Side-chain replacements in a minibinder against a Pseudomonadota DNA-binding protein

The target is a DNA-binding protein from Pseudomonadota, or possibly one domain of it.

Target sequence: MEIKHLSQAELAERWATKLATLESWRRKGCGPLYLKLNGRILYRIADVEAFERSRTYRSIGEKAELGGDI

Starting binder: SEEEKERRRERIRERIKERWRRLWRRVREEHRGDPNLREHIMRIRIHFAIRVREKVRERYPGFSNSEIIDIIDDAADEVDREMEEEIRREREQ

Folding the sequences together gives this model.
Amino acid sequence: MEIKHLSQAELAERWATKLATLESWRRKGCGPLYLKLNGRILYRIADVEAFERSRTYRSIGEKAELGGDI
Amino acid sequence: SEEEKERRRERIRERIKERWRRLWRRVREEHRGDPNLREHIMRIRIHFAIRVREKVRERYPGFSNSEIIDIIDDAADEVDREMEEEIRREREQ
């Protein structure tokens, strides 16, 4: 069985955010569980998906329509 | 032209700020008194950013993916800072 991981850069790309923003959230104790391996930060995909699955924010996120005017 | 692209960038940025500010306030009202407001905002910002990137990429093909992310992230950071300061001022009264 293979456990898939994302790097910091890959998670930042997934979430449409800068690496610095992700680092700031980690410093504040916010975000998915992560691993430190040989000085690198890795995220198990299962932990990222678990973080993404909050019922409350999914409902609000579904209503975060920009209309068509961006 | 480069001038046209810069004007477009600024318009996109201001519209992102307007939308995120409105959503931020709604989330705050729905979670008034909740000690986990910061985490709720973070999670909703992720969904917001992903959707805005899709919209901007569709409508403005002249912007690269990294440029779009920069616009979104900078706009959201500014709004987050504004809202946190607003909360701080309310608590000092």

All structures and binding outcomes here are computed predictions, and none was checked by experiment.

The first candidate, with R15→M, R26→E and I69→D, behaved in the model as a badly compromised binder. Binder M15 still lay against target I70 and reached L66, but gave up the arginine's contact with target D69. In the third helix, the binder's new D69 kept target A16 and lost T17. Putting a charge where isoleucine had packed could be costly, though the replacements were not tested separately.

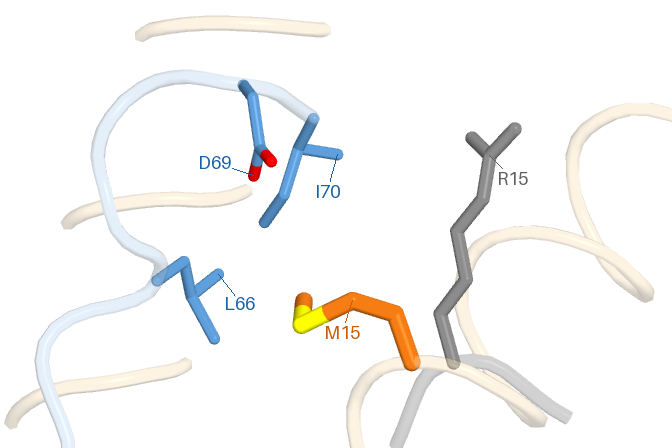
R15→M near target L66, D69 and I70, with the old side chain gray, the new one orange and target residues blue. These views use one predicted model apiece and draw its polar contacts as dashes; the description keeps to bonds found in a majority of the models.

Predicted affinity after R15→P and I50→L was lower than for the starting design. Binder P15 made no lasting contact with the target, and proline inside a helix removes a backbone hydrogen bond, so it is a reasonable suspect. Binder L50 rested on target W15 just as isoleucine had.

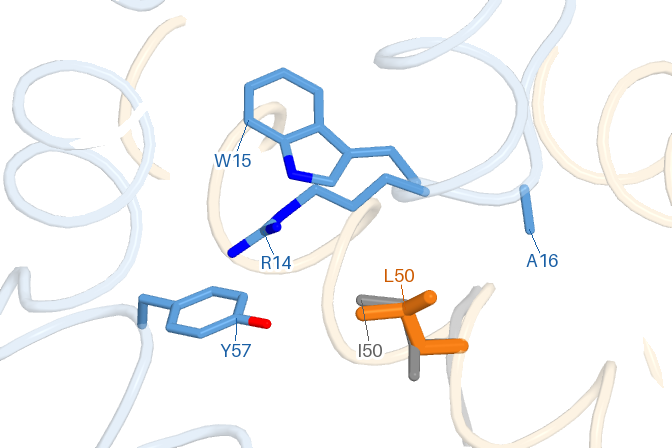
I50→L with target R14, W15, A16 and Y57.

Computed against the starting design, R26→I, N65→Q and D70→Q came out negative for binding. Binder I26 traded a glancing contact with target K63 for packing on I60, and binder Q65 kept the hydrogen bond to target E13. Binder Q70, however, only grazed target K18. Removing a negative charge beside that lysine may have outweighed the new packing.

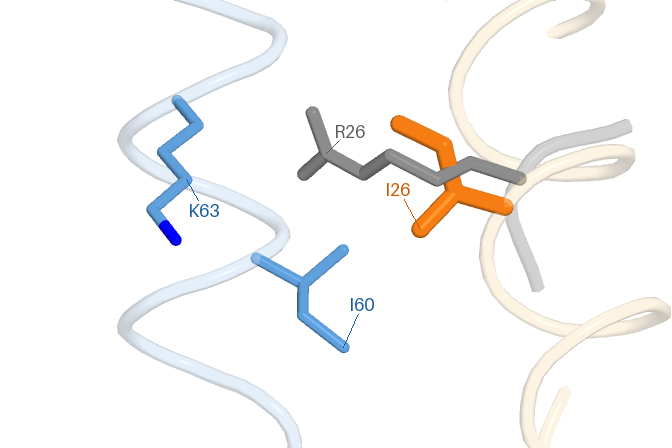
R26→I with target I60 and K63.

The binder bearing M42→P and I46→V outperformed the starting design in the prediction and became the best design so far. Both side chains shrank and let go of target F51. P42 stayed on target W25 and C30, and V46 on target W15 and W25. Meanwhile binder V27 reached target Y57, and binder H47 hydrogen-bonded to the backbone of target E52. Smaller residues may have let the second helix settle differently against the aromatic rings, and proline is usually easier to accommodate near the start of a helix, where position 42 lies.

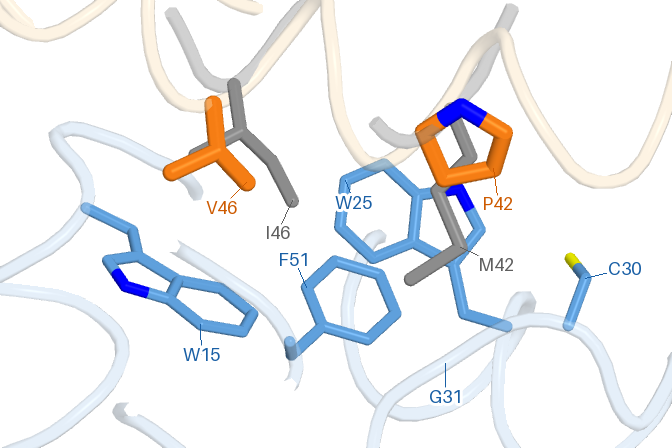
M42→P and I46→V with target W15, W25, C30, G31 and F51.

Adding L23→R, V46→T and K55→R to that design gave a weaker predicted binder. There were new polar contacts: binder R23 formed a salt bridge with target E65, and binder R55 bonded to the backbone of target L66. But position 23 no longer packed on target I60, and binder T46 lost target W25. Threonine is about the size of valine, so its hydroxyl may simply be less welcome between tryptophans.

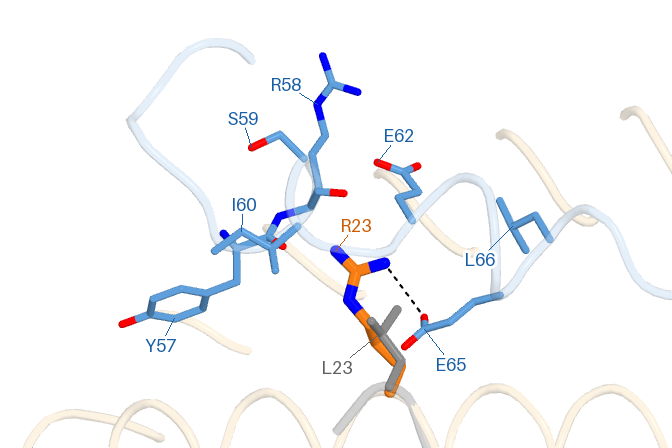
L23→R with target Y57, I60, E62 and E65.

With R26→M, R43→F and R45→Q, predicted affinity fell far below that of the best design so far. The model could not place the binder reliably, so only the old contacts can be described. R26 had packed on target I60 and paired with E65, R43 had packed on target F51 and bonded to S54, and R45 had lain against target W25. Arginine can pack and hydrogen-bond at once, and losing these together may have removed too much anchoring.

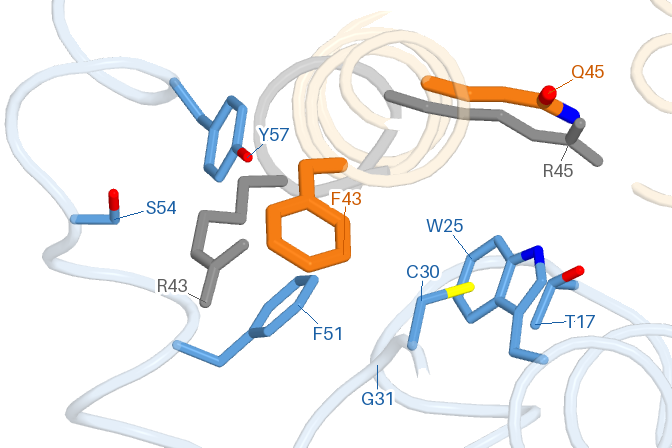
R43→F and R45→Q with target W25, F51, S54 and Y57.

For R26→E, E39→N and I50→T, the computed outcome was positive for binding, and this candidate became the best design so far. Binder E26 gave up the arginine's contacts for a hydrogen bond to target S59 and a salt bridge with K63. Binder N39 brushed target G29 and C30, and T50 stayed on target W15. Binder R11 and R15 also gained contacts with the target's tail. The new charge pair is an appealing explanation, but E26 had also been in the poorly performing first candidate, where it hardly reached K63. Any benefit probably depends on the surrounding residues.

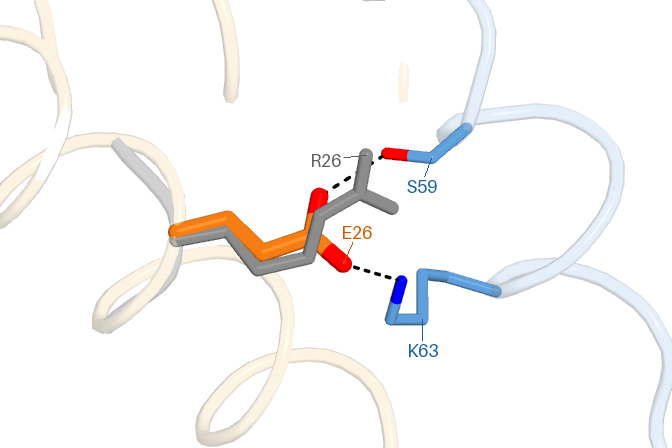
R26→E with target S59 and K63, the old binder laid onto the new pose.

The binder bearing E30→R, I44→V and S64→T was predicted to perform like the best design so far, and these replacements were not kept. Binder R30 lost the glutamate's hydrogen bond to target Y57, while the smaller V44 still covered target Y57 and I60. Position 64, in a binder loop, had no stable contact either way. New packing by binder H47 and F48 may have offset the lost bond.

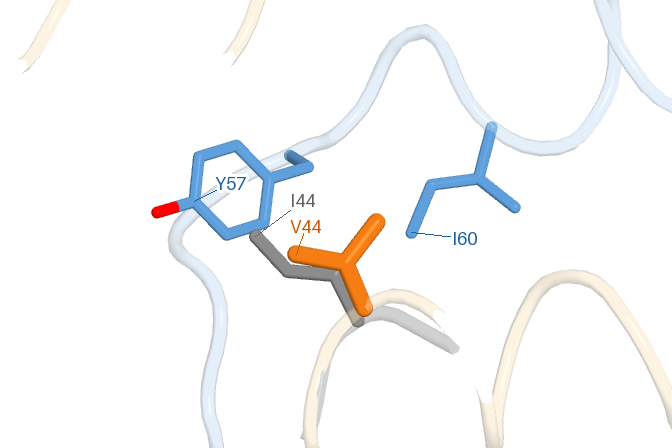
I44→V with target Y57 and I60.

The variant with N65→R and D77→T also modelled as equivalent and was set aside. Binder R65 turned a hydrogen bond with target E13 into a salt bridge, and binder T77 just reached target T21. If that charge pair is exposed to water, it may offer little over the neutral bond it replaced.

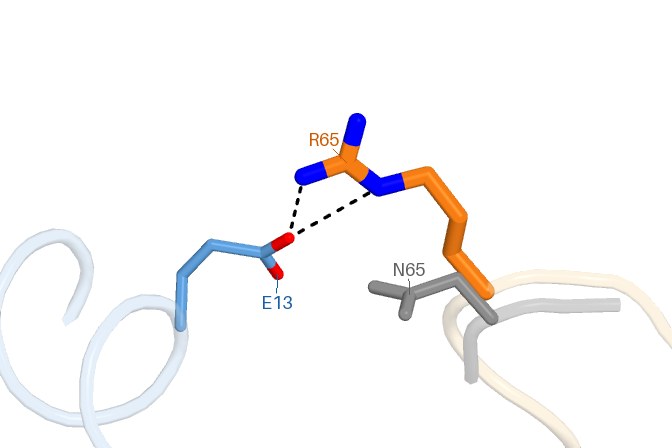
N65→R with target E13.

Expected affinity after R43→N and H47→N was reduced. Binder N43 kept its packing and backbone hydrogen bond with target F51 but lost S54. Binder N47 dropped both the bond to the backbone of target E52 and the packing on T56, and the binder shifted on the target. Asparagine is polar too, but may have been too short to span these gaps.

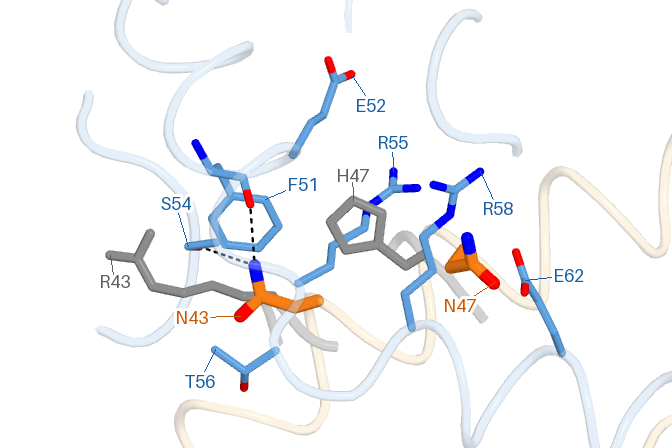
R43→N and H47→N with target F51, E52, S54 and T56.

Computed against the best design so far, I12→Y and R38→F were roughly flat for binding and were not adopted. The larger binder Y12 packed on target L66 and I70, where isoleucine had only skimmed I70. However, binder R59 lost target I70 and binder Y60 lost target L66, so the tail seems to have merely exchanged partners. Binder position 38 stayed at the fringe of target C30.

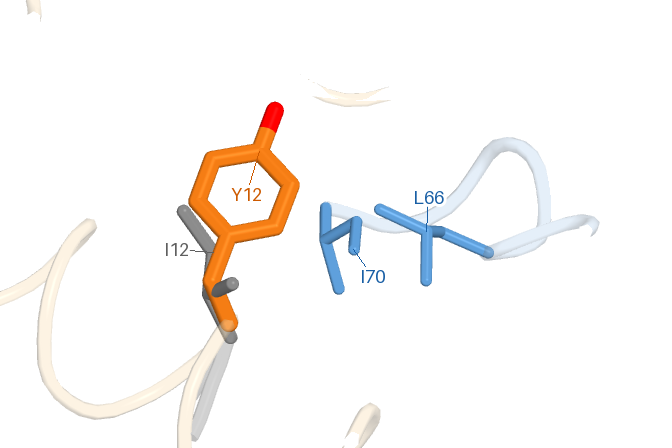
I12→Y with target L66 and I70.

The candidate carrying V27→L, R38→K and I44→V about matched the best design so far in the prediction, which left that design in place. Binder L27 packed on target Y57 as valine had, and V44 held target I60 but this time lost Y57. Binder K38 only brushed target K28 and C30. Modest changes of hydrophobic size appear to be tolerated here.

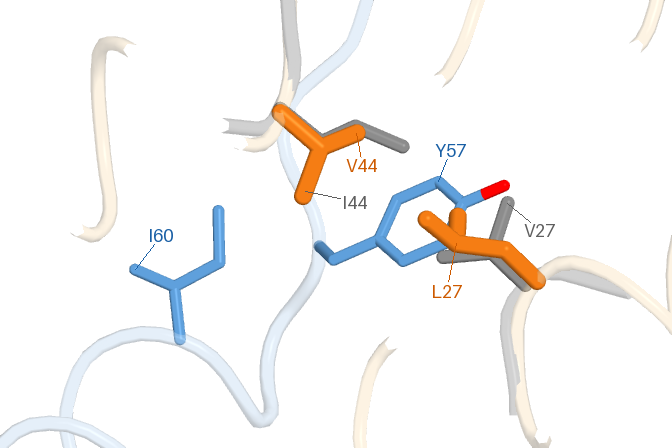
I44→V and V27→L with target Y57 and I60.

Replacing P42→A and R43→A produced a severely compromised binder in the model. A42 kept target W25 but lost C30. A43 still touched target F51, but alanine cannot make the arginine's hydrogen bond to that backbone or reach S54. Binder R11 and R15 lost tail contacts as well, suggesting that trimming this end of the second helix disturbed distant parts of the interface.

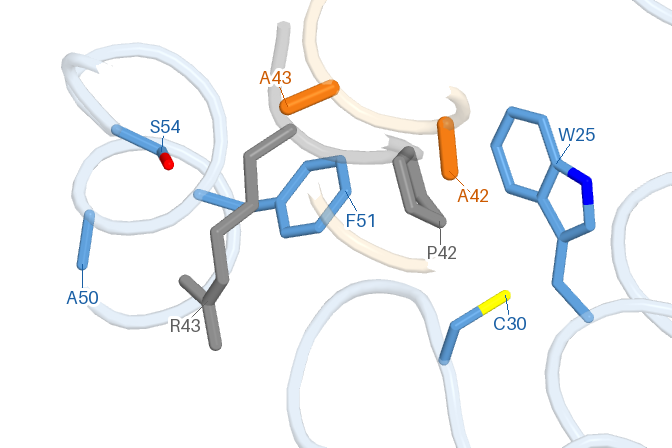
R43→A and P42→A with target W25, C30, F51 and S54.

Predicted affinity after H31→Y, P42→M and V46→P dropped sharply. Binder Y31 packed on target T56 in place of the histidine's hydrogen bond to Y57. M42 and P46 kept the same target partners as their predecessors, so those contacts do not explain the drop. The binder did shift, bringing its R38 near the like-charged target K28. A proline deeper in the helix may have distorted it, while the return to methionine undid part of an earlier gain.

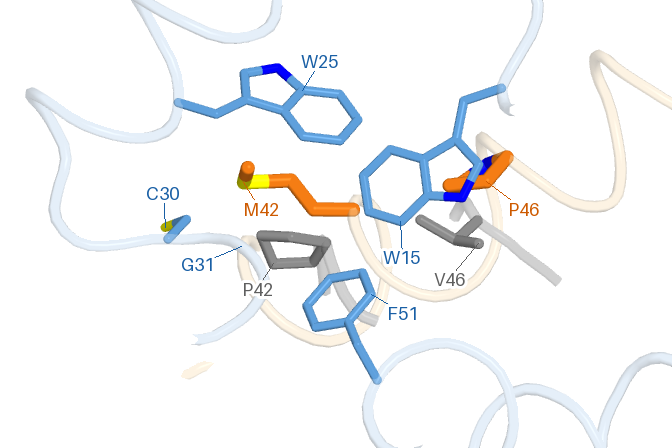
P42→M and V46→P with target W15, W25, C30 and F51.

Set against the best design so far, R15→W and R53→W computed as strongly negative for binding. Binder W15 kept the packing on target L66 and I70 but lost the bond to the L66 backbone and the salt bridge with target D69. Binder W53 stayed on target A16 but lost the bonds to the backbone of E13 and R14, and the binding position moved. Tryptophan supplied bulk, but apparently could not stand in for arginine's charge and flexible hydrogen bonding.

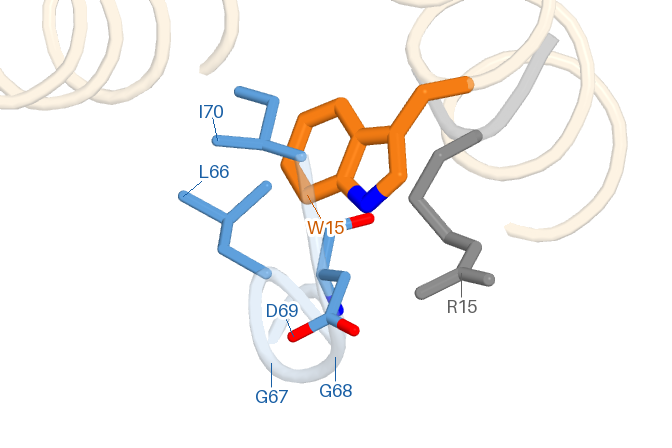
R15→W with target L66, D69 and I70.

The binder bearing R19→E, I44→A and H47→N was predicted to underperform the best design so far. Binder E19 lost the arginine's hydrogen bonds to the backbone of target E62 and E65, which glutamate cannot donate, and it brought negative charge to an acidic stretch. Binder A44 retained only target I60. Binder N47 found target Y57 but again lacked the histidine's bond to the E52 backbone.

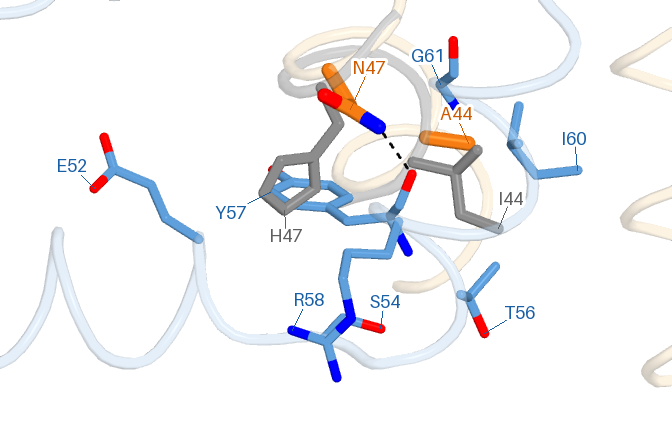
H47→N and I44→A with target E52, T56, Y57 and I60.

The best design overall was the seventh candidate, carrying R26→E, E39→N, M42→P, I46→V and I50→T. It had a confidently modelled interface and was predicted to bind better than the start.

Final binder: SEEEKERRRERIRERIKERWRRLWREVREEHRGDPNLRNHIPRIRVHFATRVREKVRERYPGFSNSEIIDIIDDAADEVDREMEEEIRREREQ

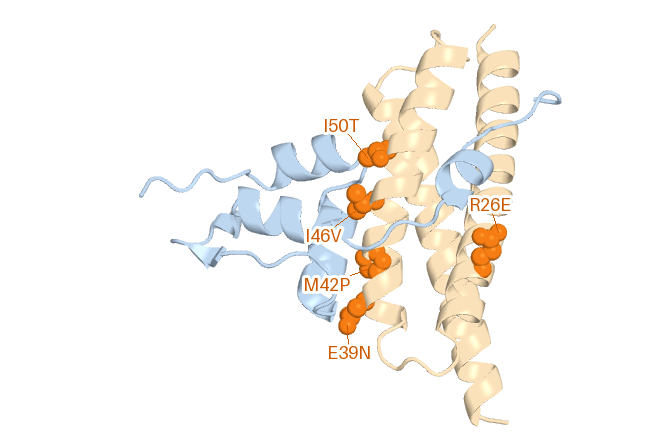
The whole final complex, with the target pale blue, the binder pale orange and side chains that differ from the start as orange spheres.

For this target, the predictions favor compact side chains against W15, W25 and C30, namely binder P42, V46 and T50. They favor hydrophobic residues at binder 23, 27 and 44 over target Y57 and I60, with some freedom of size at 27 and 44. Around these patches, the preferred design used hydrogen-bond donors with enough reach: binder R43 and H47 for the backbone of target F51 and E52, R53 for that of target E13 and R14, and R15 and R19 for the target's acidic tail. It also placed binder E26 opposite target K63, binder D70, D73 and D74 around target K18, and binder I69 on target A16 and T17.

The predictions argue against replacing those arginines or shortening H47, putting proline at binder 15 or 46, and introducing polar groups at 23, 46 or 69. Extra bulk at binder 12 and a salt bridge from 65 brought no predicted gain. Since every candidate changed several residues together, these preferences are inferences about combinations and are less certain for any single position.